A nanobody binding this site on a class I SAM-dependent methyltransferase from Actinomycetes faced a mixed chemical problem. Helices and loops placed tryptophans and small nonpolar side chains beside charged and polar ones, so greasy surface had to be covered without stranding groups that need water or a partner. All structures and outcomes described here were computed, with each design judged at its predicted interface, and none was measured.

Target sequence: MTVTTDWAGSWLESWDRQQEYYMPDREERFAAMFELVESVTGRSPRILDLACGPGSLSHRLLERLPDARIVAVDVDPALLILARESLGERVTVVRADLGEPDWTSRLPEREFDAVVTATALHWFDEKGLTRLYRDLAGVLRPGGVFTNADHMPALHPRFAGAVNAKRERDQESLRAEGVLDWKQWWQAAAEDPKLADAVAERTAFFSGDHASVEFMPPASWHLDTLRAAGFDAASEIWRGFDDAVIAAIR

Starting nanobody: QVQLVETGGGLVQAGGSLRLSCVASGGLDKFSFIGWFRQAPGKERDFVAGIFWKGGKEYYQDSVKGRFTISRDNAKNTVYLQMNSLKPEDTAVYYCKAFDFEAPPPGGVSSVWGRGTLVTVSS

Structure prediction before any mutation:
């Protein structure tokens, strides 16, 4: 298969660099997630990439597990342009709002071996995330695995202060290199003719009354909520200060 | 602190026109997107049209495309909504909102609503 868009690849590279402002251990989190998925499901899993964004997890999963079958879902039309352009026919890309009660009807299949998600579910409120976890139990096969990498605070405030100071220094280094931050990245995307209409659409969607409220509970809340939703085993599998990866088996 | 004040609402006959203005008291340069929303009685507040403050890209709800035009005057910190070919279903309180792009945690969202202006379209 010919790589057909340097354009999409450039945007994906700039997305990954922009994410370094906010997630310094991002690749380590992903590696932990993928090792668990492979260990539980083997090398040919059927995977749901939940809130996939521009396809960051799917790209890495296909590199590690070339025989995986991936369905990627997100609501953001701009990020989905990037996902479709870069992943091509290797991944089924679906647009759906995970907050809608019938969102799973948009999926082309059920009985996934794994559901993966990264740095996306903190955009739901507590009620919404609780409902989503119940939905996820319903799309996994028995024995399938869910894993979520997100902000799950654990640090005592005295330690959090030192970690924040390091993060600020790292962010200053990125600025000195000319790396776009979140706001700058979206402003640049709004000016790209191939993205501009979709960026306007997503901005209108996120600017309404239902604008997200950040919900970042500790890992224990996630684990308890997953167990209540019907997951049998649930555990934290990686932690870097206030960021963690949790996993649960149906 | 930015405050938004909408003006230009009123009563108009179907087929008529109105021009709404949204004036910001504290400047809009920190915001990315300025939108008009409307709320009909008993309904949720719905997006109507929006404009990126830098660059001027416009976006419209399908039901108003071709009838409504959003524009901006950066020097006056003002956003306009020209509403033509008005219909009774356009009757609503119209709100202006200034919105910044969301940031990953712990970034949060910065936004401010205006107080609204009533538009009534009689048949």
């Amino acid at each position: 298969m010919t790589v057909t868009t340097d354009w999409a690849g450039s945007w994906l590279e700039s997305w990954d660099r922009q994410q370094e402002y906010y997630m310094p251990d991002r690749e380590e989190r992903f590696a932990a997630m993928f090792e668990l998925v492979e260990s539980v499901t083997g090398r040919s899993p059927r995977i749901l990439d939940l809130a996939c964004g521009p396809g960051s997890l799917s790209h890495r999963l296909l590199e590690r597990l070339p025989d995986a079958r991936i369905v990627a879902v997100d609501v953001d039309p701009a990020l989905l342009i990037l996902a479709r352009e870069s992943l091509g026919e290797r991944v089924t890309v679906v647009r759906a709002d995970l907050g809608e009660p019938d969102w799973t009807s948009r999926l082309p299949e059920r009985e996934f071996d794994a559901v993966v998600t990264a740095t996306a579910l903190h955009w739901f409120d507590e009620k919404g995330l609780t409902r989503l976890y119940r939905d996820l139990a319903g799309v996994l096969r028995p024995g399938g695995v869910f894993t979520n990498a997100d902000h799950m605070p654990a640090l005592h405030p005295r330690f959090a202060g030192a970690v924040n100071a390091k993060r600020e220094r790292d962010q200053e280094s990125l600025r000195a290199e000319g790396v776009l931050d979140w706001k700058q990245w979206w402003q640049a995307a709004a000016e790209d003719p191939k993205l501009a209409d979709a960026v306007a659409e997503r901005t209108a969607f996120f600017s309404g009354d239902h604008a997200s409220v950040e919900f970042m509970p500790p890992a224990s809340w996630h684990l308890d909520t997953l167990r209540a939703a019907g997951f049998d085993a649930a555990s934290e599998i990686w932690r870097g200060f206030d960021d963690a990866v949790i996993a649960a088996i149906r | 602190q930015v405050q938004l004040v909408e003006t230009g609402g009123g009563l108009v006959q179907a087929g008529g026109s109105l021009r709404l203005s949204c004036v910001a008291s504290g400047g809009l340069d920190k915001f990315s997107f300025i939108g008009w929303f409307r709320q009909a009685p008993g309904k949720e507040r719905d997006f109507v049209a929006g404009i990126f403050w830098k660059g001027g890209k416009e976006y419209y709800q399908d039901s108003v495309k071709g009838r409504f035009t959003i524009s901006r005057d950066n020097a006056k910190n003002t956003v306009y909504l020209q509403m033509n070919s008005l219909k009774p279903e356009d009757t609503a309180v119209y709100y202006c909102k200034a919105f910044d792009f969301e940031a990953p945690p712990p970034g949060g969202v910065s936004s401010v609503w205006g107080r609204g202006t009533l538009v009534t379209v009689s048949s």

Numbering runs sequentially along each chain, without an antibody scheme. Every swap was in the nanobody; Tyr22 and all residues mentioned from 122 upward belong to the target. Each mutant was built on and compared with the baseline, the best design up to that point.

## Mutant 1

Phe99Tyr with Glu102Val, both in CDR3, was expected to be a much weaker binder. Phe99 had rested against the target's Thr203, Phe206 and Ser207, while Glu102 had touched Trp123 and made a backbone hydrogen bond to Trp182. The mutant could not be placed reliably, leaving it unclear whether the added hydroxyl or the branched, uncharged valine mattered.

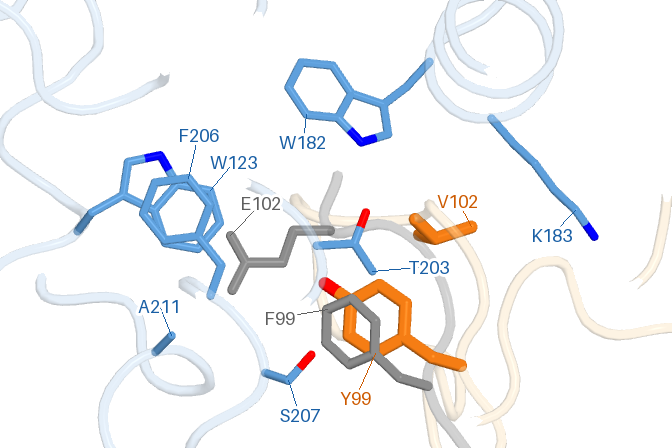
Phe99Tyr and Glu102Val near target Trp123, Trp182 and Thr203, with old side chains gray, new ones orange and target residues blue. Throughout, dashed lines are the polar contacts of just the one model drawn; the text follows the consensus of the predictions, so the two can differ.

## Mutant 2

Combining Phe33Asp in CDR1 with Phe99Leu gave a far weaker predicted binder, with no dependable pose. Both rings had packed against the target's Thr203. Removing them together, and putting a charge in place of one, plausibly stripped that helix of its nonpolar cover.

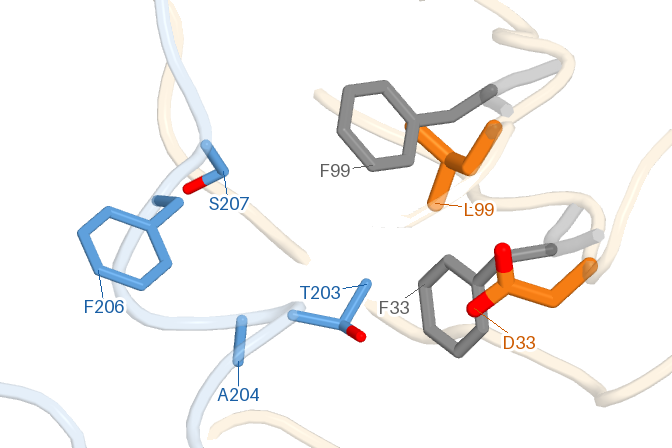
Phe33Asp and Phe99Leu beside target Thr203, Phe206 and Ser207.

## Mutant 3

The CDR3 swaps Phe101Pro and Gly108Asp were also expected to weaken binding greatly. Phe101 had lain against target Trp186 and Gln187, and Gly108's backbone had hydrogen-bonded to Glu214. The new pose was uncertain, but proline offers little reach, and aspartate may have crowded the loop or repelled the glutamate.

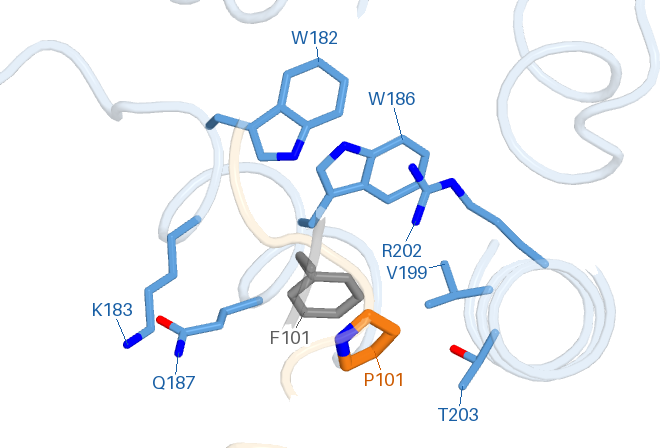
Phe101Pro near target Trp186 and Gln187.

## Mutant 4

With Tyr59Leu in CDR2 and Pro104Gly in CDR3, predicted binding fell sharply. Tyr59 had spanned target Ala200, Glu201 and Ala204, and Pro104 had met Tyr22 and Trp182. Lost packing or a looser loop could have been responsible, though no trustworthy complex emerged to distinguish them.

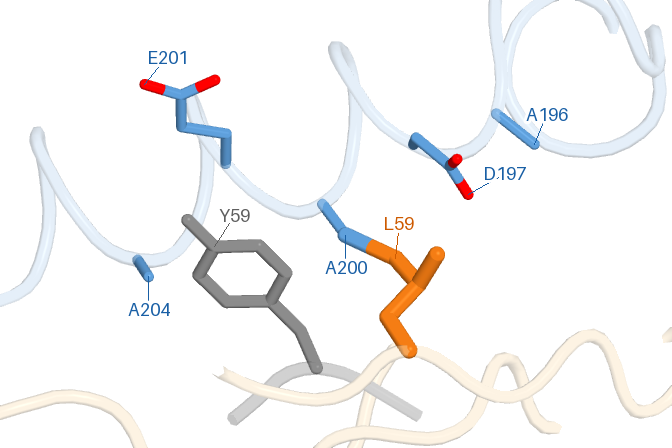
Tyr59Leu near target Ala200, Glu201 and Ala204.

## Mutant 5

A much weaker binder was expected from Ser32Gly in CDR1 plus Phe52Tyr in CDR2. Ser32 had only grazed the target, whereas Phe52 had sat among Ala190, Val199, Ala200 and Thr203. That largely nonpolar patch might have accommodated a hydroxyl poorly, although the mutant's placement was unresolved and glycine could have contributed.

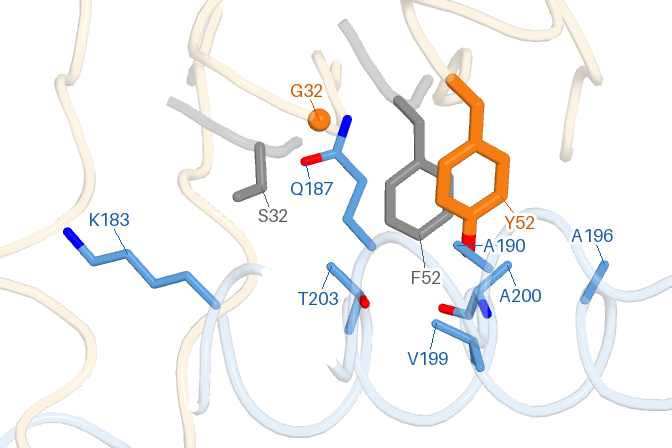
Ser32Gly and Phe52Tyr with target Lys183, Ala190, Val199 and Ala200.

## Mutant 6

Phe33Leu and Pro105Ser together were expected to bind far more weakly. Phe33 had contacted target Thr203, and Pro105 in CDR3 had nestled against His122, His151, Glu214 and Met216. Both swaps removed rings, but without a credible pose neither could be blamed. The starting design remained the baseline.

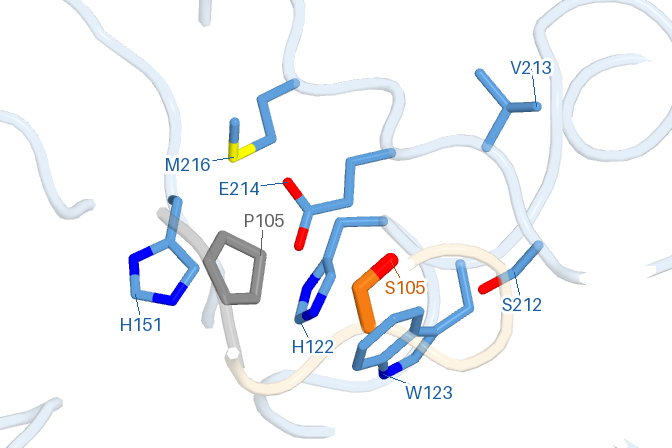
Pro105Ser near target His122, His151, Glu214 and Met216, with the mutant laid onto the earlier design's pose.

## Mutant 7

Ser32Asp, paired with Lys54Arg in CDR2, was expected to be a stronger binder. Where serine had merely brushed target Lys183 and Gln187, aspartate formed a salt bridge with the first and a hydrogen bond with the second. Lys54 had lacked a steady partner, and arginine just reached Gln187 and Glu191. The contacts pointed to charge pairing at position 32, though neither swap was tested alone. Both entered the baseline.

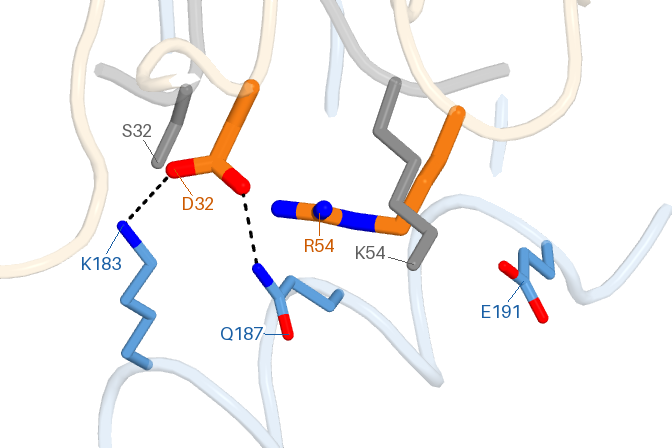
Ser32Asp and Lys54Arg facing target Lys183, Gln187 and Glu191.

## Mutant 8

Arg54Tyr with Phe101Gly brought a large drop in expected binding and left the pose undetermined. Arg54 had made only glancing contact, but Phe101 had packed against target Lys183, Trp186, Gln187 and Thr203. Glycine has no side chain to fill that space, making it the likelier cause.

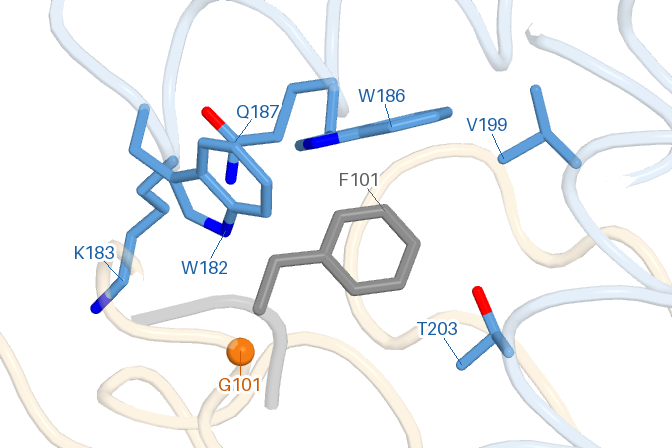
Phe101Gly among target Lys183, Trp186, Gln187 and Thr203.

## Mutant 9

The CDR3 pair Phe101Tyr and Ala103Asn yielded a weaker predicted binder. Tyrosine kept the packing on target Lys183 and Trp186 and hydrogen-bonded to Thr203, but lost Gln187. Asn103 met Tyr22, where alanine had skimmed Trp182. Burying polar groups costs them their water, which the new contacts may not have repaid.

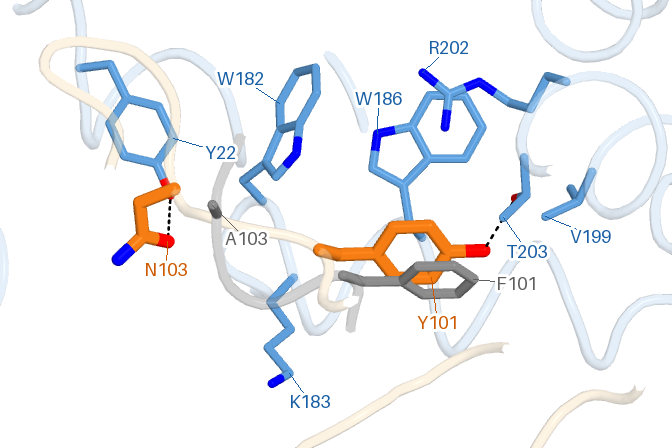
Phe101Tyr and Ala103Asn with target Tyr22, Trp186 and Thr203.

## Mutant 10

Phe99Asn plus Phe101Leu was expected to be a far weaker binder. Both phenylalanines had touched target Thr203, with Phe99 extending to Ser207 and Phe101 to Trp186. No convincing arrangement was found, perhaps because a small amide and a branched chain could not replace two broad, flat faces.

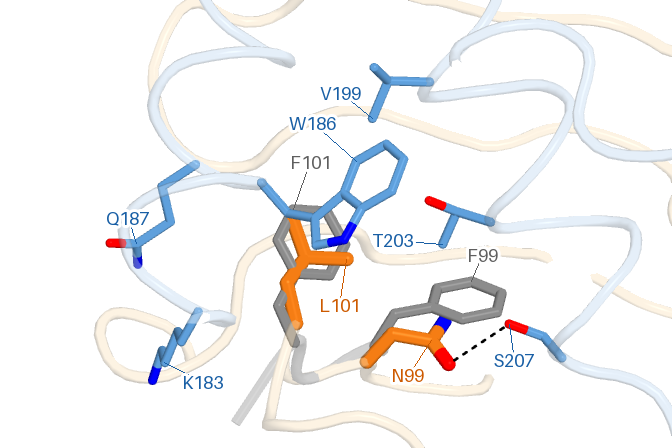
Phe99Asn and Phe101Leu around target Trp186, Thr203 and Ser207.

## Mutant 11

Phe101Trp with Pro104Leu left expected binding about the same. The larger ring retained target Trp186 and Gln187, gave up Lys183, reached Ala190 and Val199, and hydrogen-bonded to Thr203. At position 104, packing on Trp182 gave way to a backbone hydrogen bond. There was evidently room for tryptophan, but the pair offered no net advantage and was not kept.

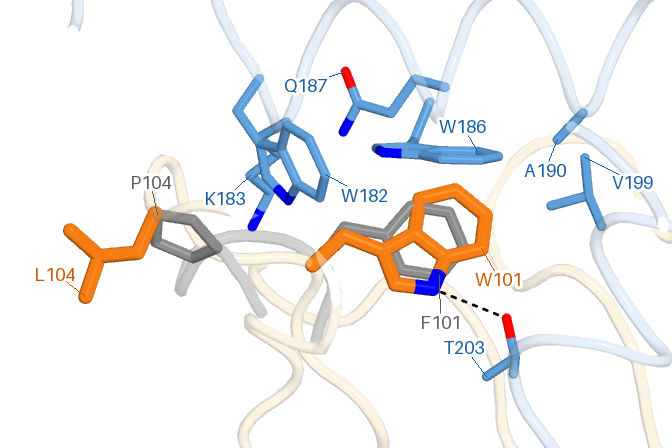
Phe101Trp and Pro104Leu near target Trp182, Trp186, Ala190 and Val199.

## Mutant 12

A stronger binder was expected from Phe99Tyr combined with Ala103Pro. The ring at 99 stayed on target Thr203 while exchanging Ser207 for Ala204. Proline packed against Tyr22 and Trp182, improving on alanine's faint contact, and may have stiffened CDR3. Both swaps were carried forward. Phe99Tyr had also appeared in mutant 1, so Glu102Val or the different background probably explained that earlier loss.

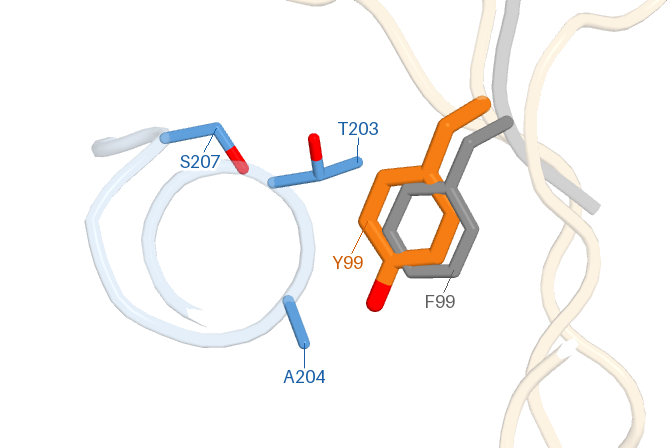
Phe99Tyr beside target Thr203, Ala204 and Ser207.

## Mutant 13

Phe33Leu and Tyr99Thr made for a much weaker predicted binder. Leucine held target Thr203 but lost Ala200, and threonine only brushed Thr203 and Ser207 where tyrosine had packed on Thr203 and Ala204. The nanobody shifted, gaining a salt bridge from its Arg45 to target Asp209, which apparently could not compensate for the missing rings.

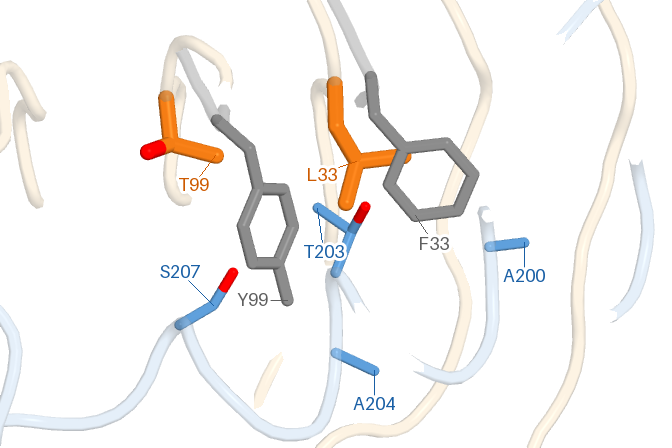
Phe33Leu and Tyr99Thr near target Ala200, Thr203 and Ala204.

## Mutant 14

Trp53Thr in CDR2 with Pro106Ser in CDR3 was expected to bind more weakly. Neither residue at 53 contacted the target steadily. Pro106 had packed on Ala211 and made backbone hydrogen bonds to His122 and Trp123, whereas serine scarcely reached Glu214. Losing that foothold was the visible cost, though Trp53 might have supported its own loop.

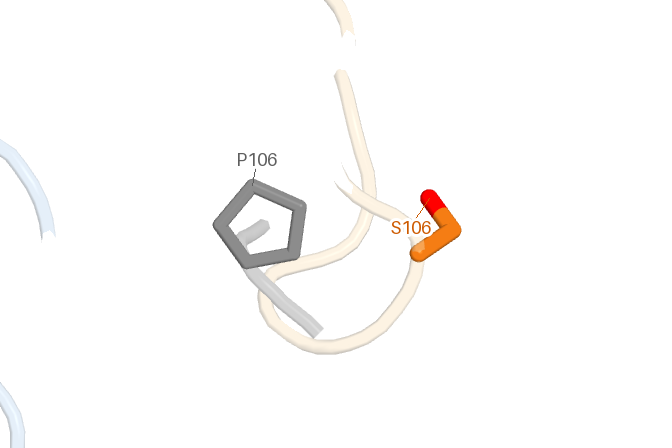
Pro106Ser, with the old binder laid onto the new pose and no target residue close enough to draw.

## Mutant 15

For Phe52His with Gly107Pro, the expectation was a far weaker binder, of uncertain pose. Phe52 had covered target Ala190, Val199 and Ala200, a poor setting for polar histidine. Gly107 had lightly touched Trp123 and Trp182, and proline could have denied CDR3 a backbone shape it needed.

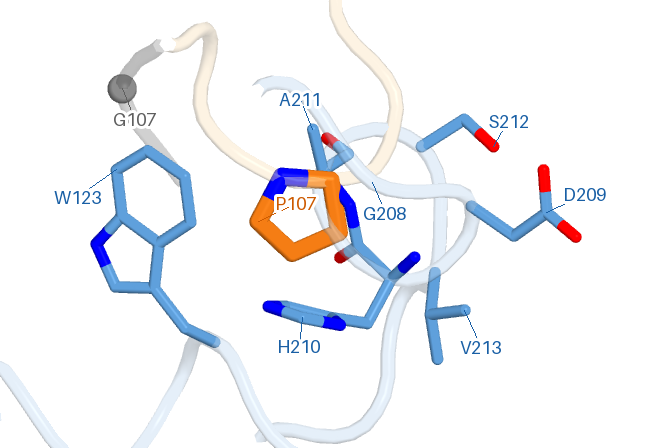
Gly107Pro near target Trp123 and the Gly208 to Val213 loop, with the mutant laid onto the earlier design's pose.

## Mutant 16

Lys57Tyr in CDR2, together with Pro105Gly, was expected to be a stronger binder. Lysine had packed only on target Ala196; tyrosine kept that contact and both packed against and hydrogen-bonded to Asp197. Position 105 traded Met216 for light contact with Trp123 and Gly208, while the nanobody's Gly107 and Gly108 gained backbone hydrogen bonds to Arg202 and Trp182, respectively. Glycine may have let CDR3 resettle, but the swaps' shares were inseparable. Both joined the baseline.

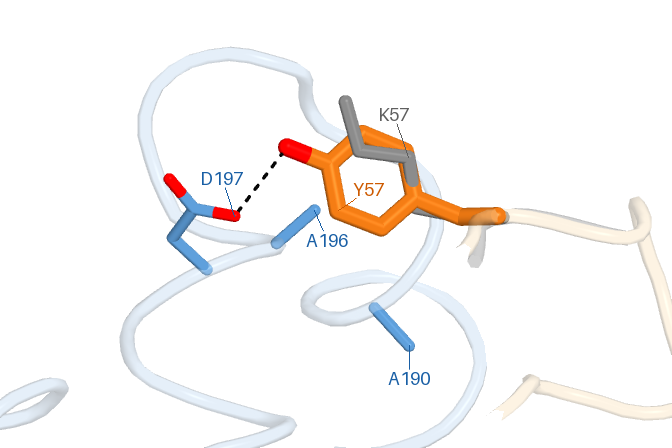
Lys57Tyr beside target Ala196 and Asp197.

## Mutant 17

Predicted binding became much weaker with Phe33Met and Gly108Glu. Methionine preserved the contacts with target Ala200 and Thr203, but glutamate found no steady partner and lost glycine's backbone bond to Trp182. The nanobody's Gly107 and Ser111 also lost hydrogen bonds, suggesting that a charged side chain at 108 had disturbed the loop.

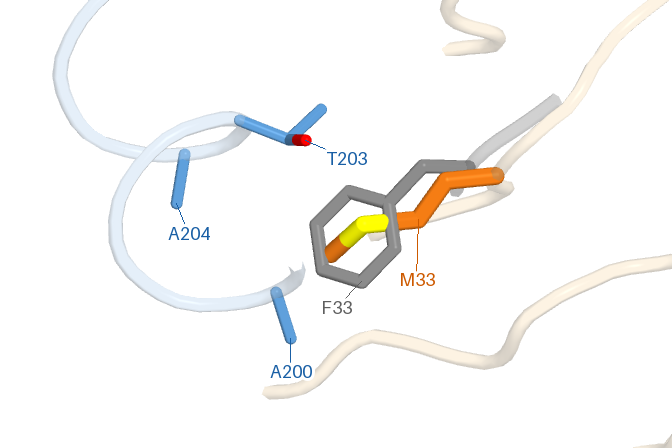
Phe33Met near target Ala200, Thr203 and Ala204.

## What the target wanted

The best design was mutant 16, carrying Ser32Asp, Lys54Arg, Lys57Tyr, Phe99Tyr, Ala103Pro and Pro105Gly. It had a confidently modelled interface and was expected to be a far stronger binder than the starting nanobody.

Final nanobody: QVQLVETGGGLVQAGGSLRLSCVASGGLDKFDFIGWFRQAPGKERDFVAGIFWRGGYEYYQDSVKGRFTISRDNAKNTVYLQMNSLKPEDTAVYYCKAYDFEPPGPGGVSSVWGRGTLVTVSS

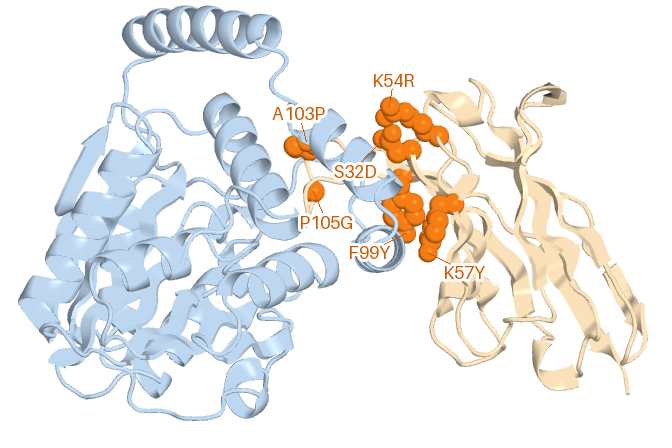
The whole final complex, with the target pale blue, the binder pale orange and side chains that differ from the start as orange spheres.

The predictions favored aromatic cover over the target's helices: Phe33 on Ala200 and Thr203, Phe52 on Ala190, Val199 and Ala200, Tyr99 on Thr203 and Ala204, and Phe101, or possibly tryptophan, on Trp186. Tyr57 and Tyr59 extended that cover to Asp197. Charges suited positions with an opposite partner, as Asp32 and Asp100 paired with target Lys183 and, in the final model, Arg54 paired with Glu191.

In CDR3, the favored pattern was proline at 103 and 106 and glycine at 105, 107 and 108, with the last two bonding to the target through their backbones. Since swaps always came in pairs, these preferences remain inferences. The predictions argued against replacing the rings at 33, 59, 99 or 101 with nonaromatic side chains, adding polarity at 52, forcing proline into 107, or placing an acid at 108.